# Design review of a nanobody against a MarR family regulator

The target was a MarR family winged helix-turn-helix transcriptional regulator from Bacillales.

Target sequence: MNPFDKYISTLLNQANTKIHTAVKNKIAPYQLAPEQSLILFVLRLEDGLTQKEIGELLGKDKANIARMAANLEEKGFIRREQDPESRRNLKLYLTPTGSKVYEEAYSVFEEYDALISNRLTPEELKQLKILLLKLMDF

Starting nanobody: QVQLVETGGGLVQAGGSLRLSCATSGFRLSLFVGGWYRQAPGKERELVASISIDDETIYADSVKGRFTISRDNAKNTISLEMNSLKPDDTAVYYCNIVFVFGNGRSNWGQGTQVTVSS

This is the structural model for those sequences.
């Protein structure tokens, strides 16, 4: 037994790592890393965001976002256009191919969320969500 | 810069109703999970209600059936309709937004006082 297994932070990290690894392995055939899939998810909700805005949402610097966006553009999953109101920013848009790849990757996420949710009663799941939100407000 | 401003608090008699509103700016509300929290004197802040980007809602047991959270992405507002208010609902109410896929950063308003008298 790991002596740190009694700590909440250790348990949360172990659960997160297990889920992240499973998702990463299942979406790899779609030529996506998990962080890249977040860019597609954000654009699916709100197309035409700038690289700066996406960096602020994800907590990543502009160079990191630009590198991931260039890679996604090379794969044909997004297109980039000059922002007419800010010459140093590019607006990102999903392509039809990128939208399709997003839907397939999202299906993987939904499958894994269902597997986790089925281990809990509906009431336990609601309480877990409340507790997790409480832990995030510090 | 992200800003949240709560309004609609005040003094109300038990059994009465209030509607809290949270004006958000500096971001696109459609990208965030929204929530209302409350803190009574001497107690920890507690979740009252949350609403996901897909409008799925979660309520604390103490308010279920009496309170309703909603949002209007076009107006950048998150609202809490409070009915059948009880003295135990007396607290400072805070709105909150979270982008759950990034670094989990929360943004909080300044709070609005709700006082329920018997």
């Amino acid at each position: 037994m790991n002596p740190f297994d009694k700590y909440i932070s250790t348990l949360l990290n172990q659960a997160n790592t297990k889920i992240h690894t499973a998702v990463k392995n299942k979406i790899a055939p779609y030529q996506l890393a998990p962080e890249q899939s977040l860019i597609l998810f954000v654009l699916r909700l709100e197309d035409g965001l700038t690289q700066k805005e996406i960096g602020e949402l994800l907590g990543k610097d502009k160079a990191n976002i630009a590198r991931m966006a260039a890679n996604l553009e090379e794969k044909g999953f997004i297109r980039r256009e000059q922002d007419p109101e800010s010459r140093r920013n590019l607006k990102l848009y999903l392509t039809p191919t990128g939208s399709k790849v997003y839907e397939e990757a999202y299906s993987v996420f939904e499958e894994y969320d269902a597997l986790i949710s089925n281990r809990l009663t509906p009431e336990e799941l609601k309480q877990l969500k409340i507790l997790l939100l409480k832990l995030m407000d510090f | 810069q992200v800003q949240l401003v709560e309004t609609g608090g005040g003094l109300v008699q038990a059994g009465g109703s209030l509607r809290l509103s949270c004006a958000t700016s500096g971001f696109r509300l459609s990208l965030f999970v929204g929530g209302w929290y409350r803190q009574a004197p001497g107690k920890e802040r507690e979740l009252v209600a949350s609403i996901s980007i897909d409008d799925e809602t979660i309520y604390a047991d103490s308010v279920k059936g009496r309170f309703t959270i909603s949002r209007d992405n076009a107006k950048n507002t998150i609202s809490l309709e409070m009915n059948s208010l009880k003295p135990d609902d007396t607290a400072v109410y805070y709105c909150n937004i979270v982008f759950v896929f990034g670094n989990g950063r929360s943004n909080w308003g300044q709070g609005t006082q709700v006082t329920v008298s018997s």

The site was mostly helical. On one side, target Leu38, Phe41, Val42, Leu45, Leu57 and Leu58 formed a hydrophobic surface bordered by Glu46 and Glu56. On the other, the target's C-terminal helix set Ile130, Leu133 and Met136 among charged residues, including Lys126, Lys129 and Asp137.

Every structure and outcome here was computed, with no binding measurements involved. Residues are numbered sequentially along each chain, not by an antibody scheme.

## Candidate 1

Lysine in place of Val98, in the binder's CDR3, was predicted to be advantageous. Valine had only grazed target Met136, whereas lysine lay against Leu133 and Met136 and formed a salt bridge with Asp137. Its long carbon chain and charged tip probably suited a hydrophobic patch ending in an acid. This became the running best.

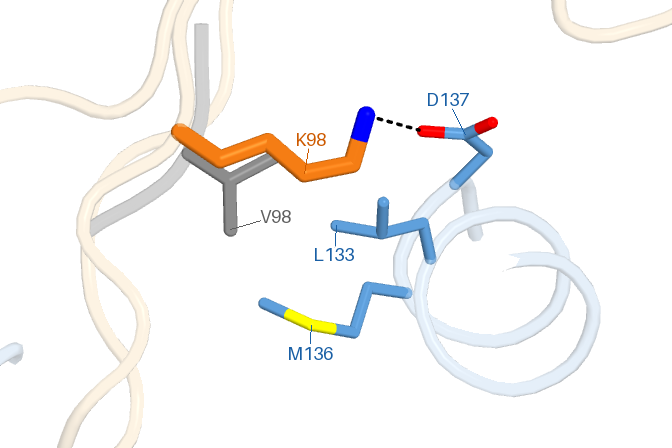
Lysine in place of Val98 near target Leu133, Met136 and Asp137, with the old side chain gray, the new one orange and target residues blue. These views use one predicted model apiece and draw its polar contacts as dashes; the text counts only contacts that most of the models share.

## Candidate 2

Phenylalanine in place of Asn103 and serine in place of Gly104 were together predicted to be damaging. Serine gained a hydrogen bond to the backbone of target Glu56, but binder position 103 lost its backbone hydrogen bond with target Leu58 and its packing on Gly59. The loop may have sat less snugly, and neither change was kept.

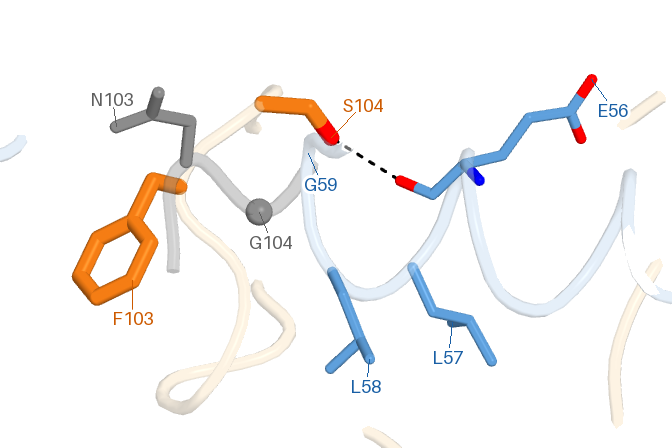
Phenylalanine in place of Asn103 and serine in place of Gly104, with target Glu56 through Gly59.

## Candidate 3

In CDR1, lysine in place of Arg28 was predicted to be tolerated, without gain. Lysine still touched target Glu46 but gave up arginine's salt bridge to it and the contact with Leu49. That bridge therefore seemed dispensable, though the running best retained arginine.

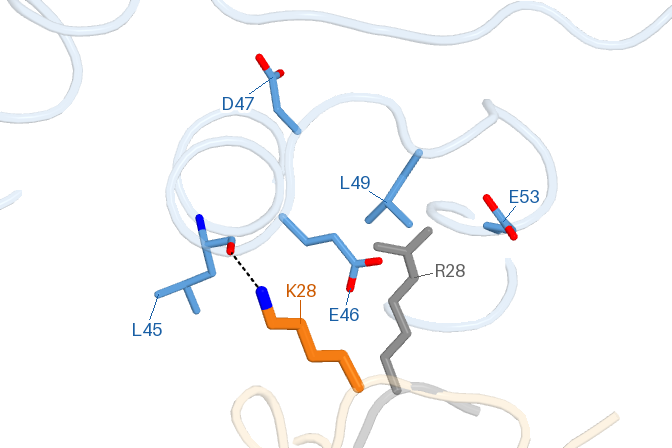
Lysine in place of Arg28, with target Leu45, Glu46 and Leu49.

## Candidate 4

Pairing phenylalanine in place of Leu31 with isoleucine in place of Phe32 was predicted to be damaging. Binder position 31 held on to target Leu45 but lost Glu46 and Leu57, and the isoleucine failed to replace the ring's packing on Leu57. Framework contacts with target Ile130 and Lys126 also disappeared, while binder Tyr37 gained a hydrogen bond to target Asp137. Uncovering Leu57 was a plausible cost, and the pair was dropped.

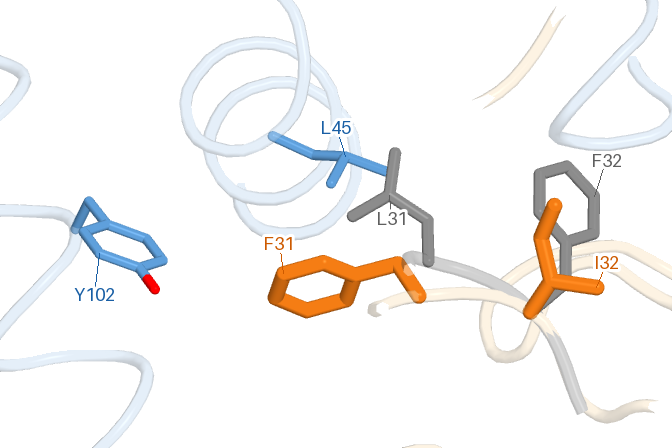
Phenylalanine in place of Leu31 and isoleucine in place of Phe32, with target Leu45 and Tyr102 and the old binder overlaid on the new pose.

## Candidate 5

Alanine in place of Gly102 was predicted to be damaging and was not kept. The added methyl rested on target Leu58, which glycine had scarcely reached, but the framework contacts rearranged as in candidate 4. Better local packing may have come at the expense of the wider fit.

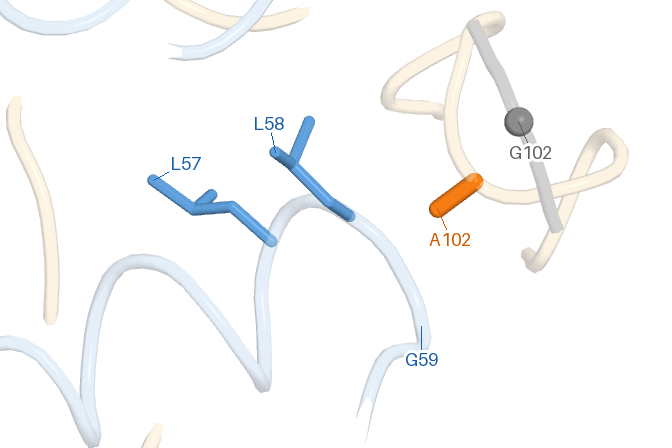
Alanine in place of Gly102, with target Leu57, Leu58 and Gly59.

## Candidate 6

Glutamate in place of Lys98, with methionine in place of Phe101, was predicted to be severely damaging. The binder could not be placed reliably, so its new contacts were unknown. An acid facing target Asp137 would probably have turned attraction into repulsion, although the ring that had covered target Leu38 and Phe41 was removed too. The running best stood.

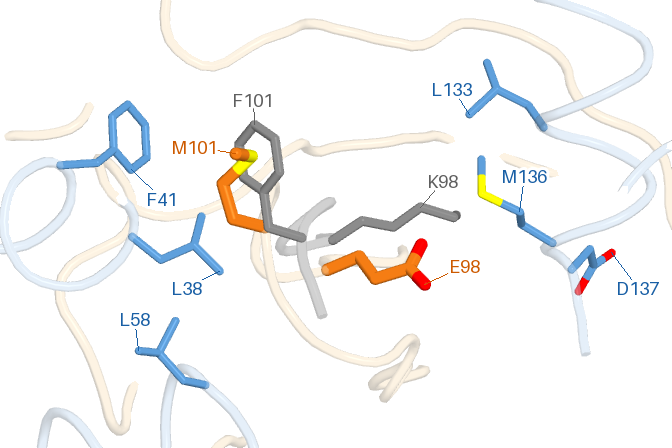
Glutamate in place of Lys98 and methionine in place of Phe101, with target Leu38, Phe41, Met136 and Asp137.

## Candidate 7

Methionine in place of Ile58 and isoleucine in place of Phe101 were predicted to be damaging as a pair, and were discarded. Like their predecessors, methionine lay on target Lys129 and Ile130, and isoleucine on target Leu38 and Phe41. The contacts did not explain the decline.

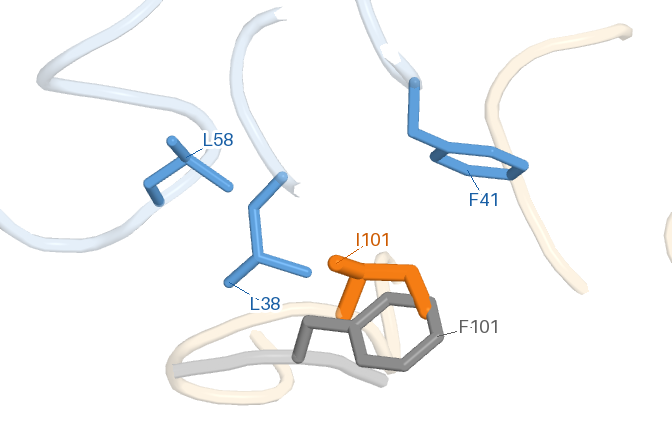
Isoleucine in place of Phe101, with target Leu38, Phe41 and Leu58.

## Candidate 8

On its own, alanine in place of Ile58 in CDR2 was predicted to be damaging. Its packing against target Lys129 and Ile130 vanished and, among other shifts, binder Asp61 lost its salt bridge with target Lys126. Alanine was probably too short to reach the helix, so isoleucine stayed.

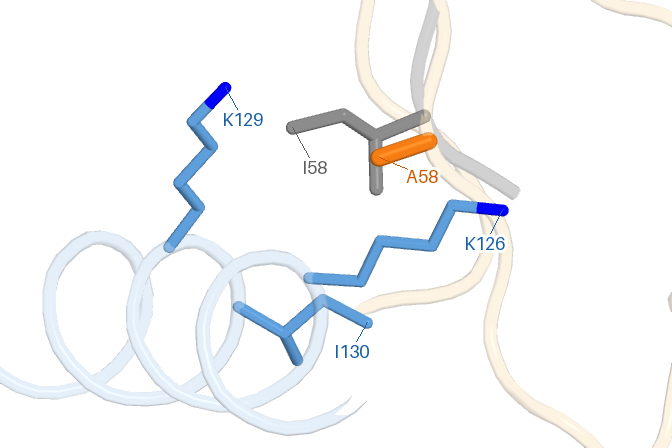
Alanine in place of Ile58, with target Lys126, Lys129 and Ile130.

## Candidate 9

Serine in place of both Ile58 and Lys98 was predicted to be severely damaging, and no dependable model of the complex emerged. Both original side chains had rested on the target's C-terminal helix, and small polar replacements presumably supplied neither their packing nor the salt bridge. Both changes were rejected.

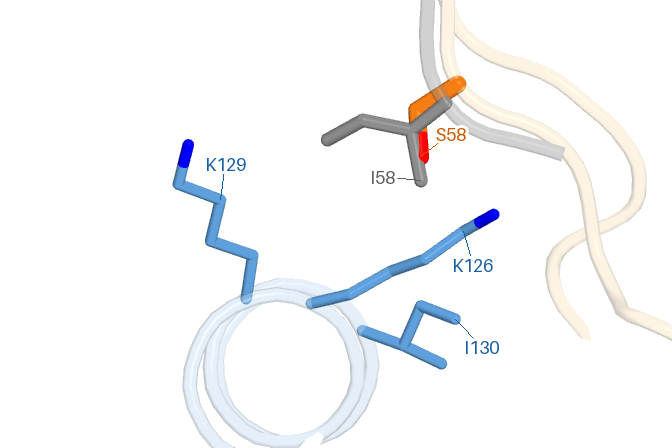
Serine in place of Ile58, with target Lys126, Lys129 and Ile130.

## Candidate 10

Leucine in place of Arg28, isoleucine in place of Phe32 and tryptophan in place of Gly104 were jointly predicted to be severely damaging. The binding geometry became uncertain. The set removed side chains that had met target Glu46, Leu49 and Leu57 and added bulk near Leu58, but no single change could be blamed. None was carried forward.

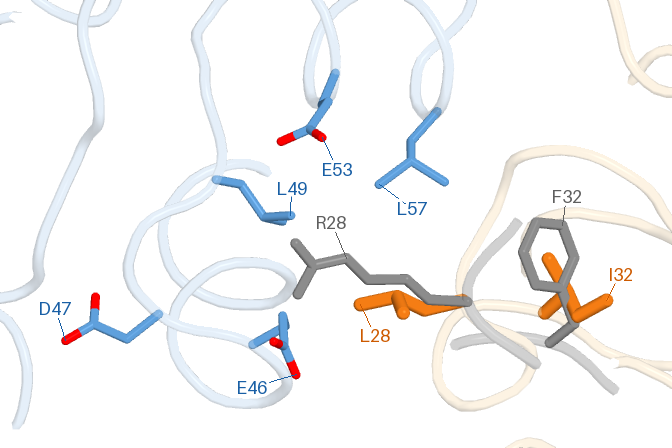
Leucine in place of Arg28 and isoleucine in place of Phe32, with target Glu46, Leu49 and Leu57.

## Candidate 11

Asparagine in place of Ser50 was predicted to be tolerated. It sat more closely against target Leu133, while binder Leu31 lost target Leu57 and binder Lys98 lost target Met136. These effects may have cancelled out, and serine remained.

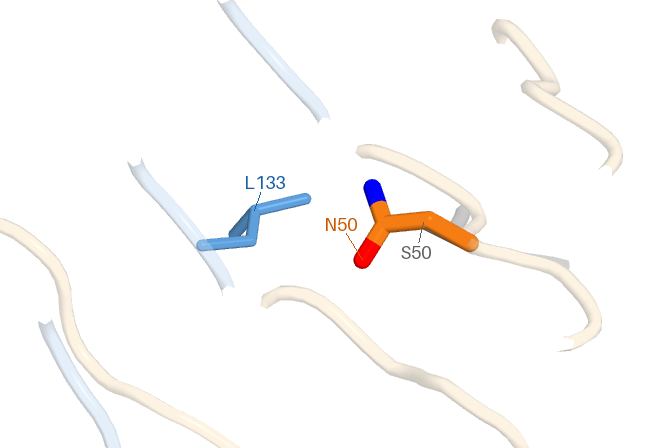
Asparagine in place of Ser50, with target Leu133.

## Candidate 12

Tyrosine in place of both Arg28 and Leu31, plus aspartate in place of Ile58, was predicted to be damaging. The binder shifted, and both tyrosines missed target Glu46. The aspartate formed a salt bridge with target Lys134, while binder Asp54 and Glu56 paired with target Lys129 and Lys126, respectively. These new pairs apparently did not repay the lost CDR1 and framework contacts, and the running best was unchanged.

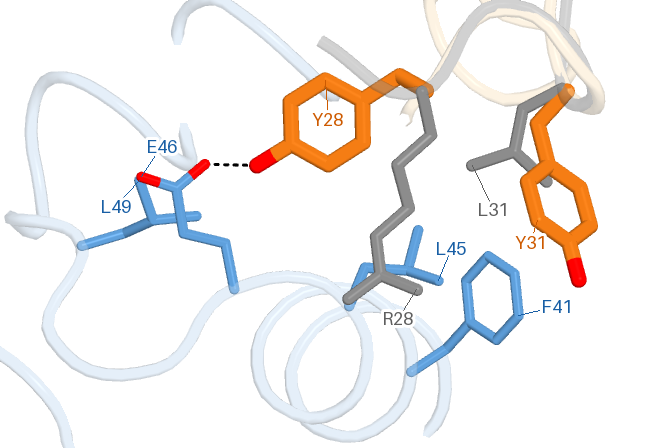
Tyrosine in place of Arg28 and Leu31, with target Phe41, Leu45, Glu46 and Leu49 and the old binder overlaid on the new pose.

## Candidate 13

Combining threonine in place of Gly102 with arginine in place of Ser106 was predicted to be severely damaging. The original residues had only brushed target Leu58 and Asp137, respectively. Crowding was possible, but without a trustworthy pose the cause stayed unclear. Both changes were dropped.

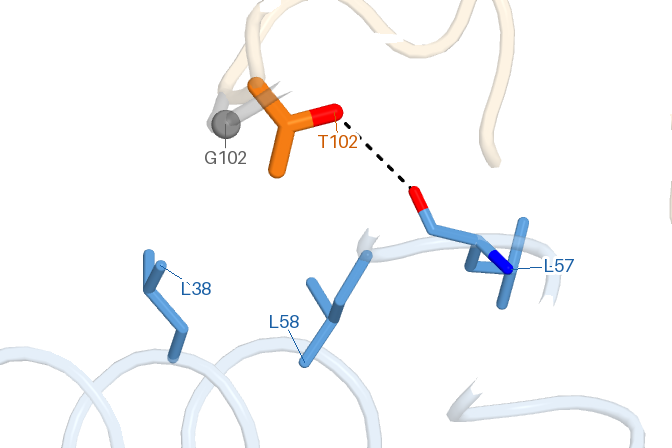
Threonine in place of Gly102, with target Leu38, Leu57 and Leu58.

## Candidate 14

Glycine in place of Ser30, with histidine in place of both Tyr59 and Arg105, was predicted to be tolerated. Glycine gave up only a faint contact with target Glu46. Binder His59 preserved a hydrogen bond to target Lys126, made through the binder's backbone, and His105 gained one to the backbone of target Glu56. With no net benefit, the set was not adopted.

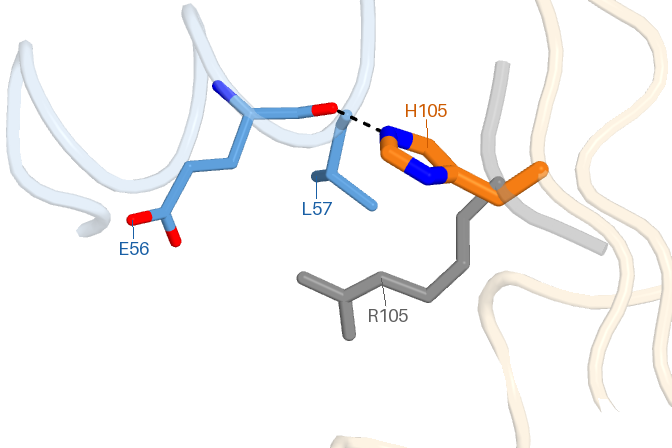
Histidine in place of Arg105, with target Glu56 and Leu57.

## Candidate 15

Phenylalanine in place of Leu31, with asparagine in place of both Tyr59 and Ser106, was predicted to be advantageous and became the running best. The ring kept leucine's contacts and added target Val42 and Leu49. Binder Asn106 hydrogen-bonded to target Asp137 and the backbone of Met136, where serine had made little contact, and Asn59 kept the backbone bond to target Lys126.

Fuller packing and the new hydrogen bonds could each have helped. The same phenylalanine had packed less widely in candidate 4, suggesting that its fit depended on its neighbours, perhaps binder Phe32.

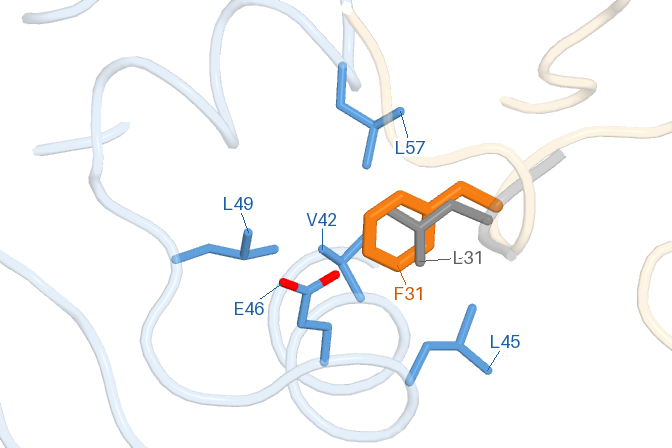
Phenylalanine in place of Leu31, with target Val42, Leu45, Glu46, Leu49 and Leu57.

## Candidate 16

Glycine in place of Phe101 and leucine in place of Arg105 were predicted to be advantageous together, and both were carried forward. Glycine surrendered the ring's packing on target Leu38 and Phe41, but binder Phe99 now covered target Phe41 and Val42. Where arginine had skimmed target Glu56, leucine packed against Leu57 and shared a backbone hydrogen bond with it. Binder Phe27 also reached target Glu56. CDR3 may have settled more closely onto the hydrophobic surface, though neither change was tested alone.

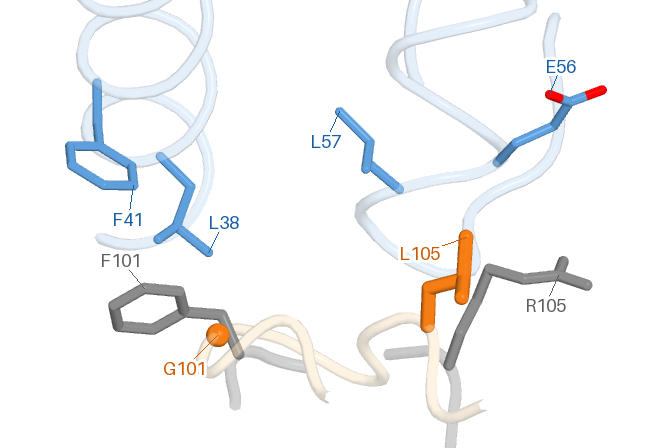
Glycine in place of Phe101 and leucine in place of Arg105, with target Leu38, Phe41, Glu56 and Leu57.

## Candidate 17

Serine in place of Gly102 was predicted to be tolerated, and the running best kept glycine. Serine packed against target Leu58 and hydrogen-bonded to its backbone, but binder Asn103 lost its own bond there and binder Val100 left target Met136. The trade seemed even. The neighbouring Gly101 may have allowed an adjustment unavailable to alanine in candidate 5.

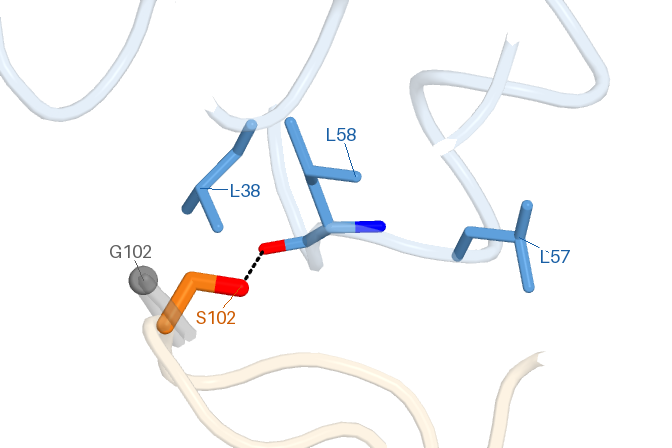
Serine in place of Gly102, with target Leu38, Leu57 and Leu58.

## The final design and what the target wants

Candidate 16 was the best overall and was predicted to be far better than the start. It accumulated Phe31, Asn59, Lys98, Gly101, Leu105 and Asn106, and its interface was modelled with confidence.

Final nanobody: QVQLVETGGGLVQAGGSLRLSCATSGFRLSFFVGGWYRQAPGKERELVASISIDDETINADSVKGRFTISRDNAKNTISLEMNSLKPDDTAVYYCNIKFVGGNGLNNWGQGTQVTVSS

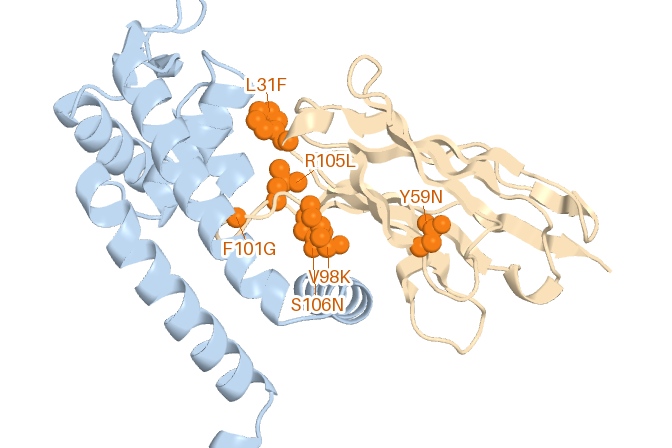
The final complex, with the target pale blue, the binder pale orange and side chains that differ from the start as orange spheres.

The predictions favored broad hydrophobic cover around target Leu57, supplied by binder Phe27, Phe31, Phe32, Phe99 and Leu105, with backbone hydrogen bonds from Asn103 and Leu105. Against the target's C-terminal helix, they favored isoleucine at binder position 58 for packing, and lysine at 98 to pair with target Asp137, the only change shown to help on its own. Asparagine at 106 offered hydrogen bonds to the same region.

Binder position 59 accepted different side chains, probably because it bonded through its backbone. Position 28 accepted lysine, and the ring at 101 was dispensable when glycine arrived with Leu105. Nothing tried at 102 improved on glycine.

The predictions argued against shortening binder Ile58 and, on evidence from combined changes only, against removing the positive charge at 98, replacing Phe32 with isoleucine or enlarging Gly104. They generally favored designs that held both sides of the site over those that gained a local contact while loosening the rest.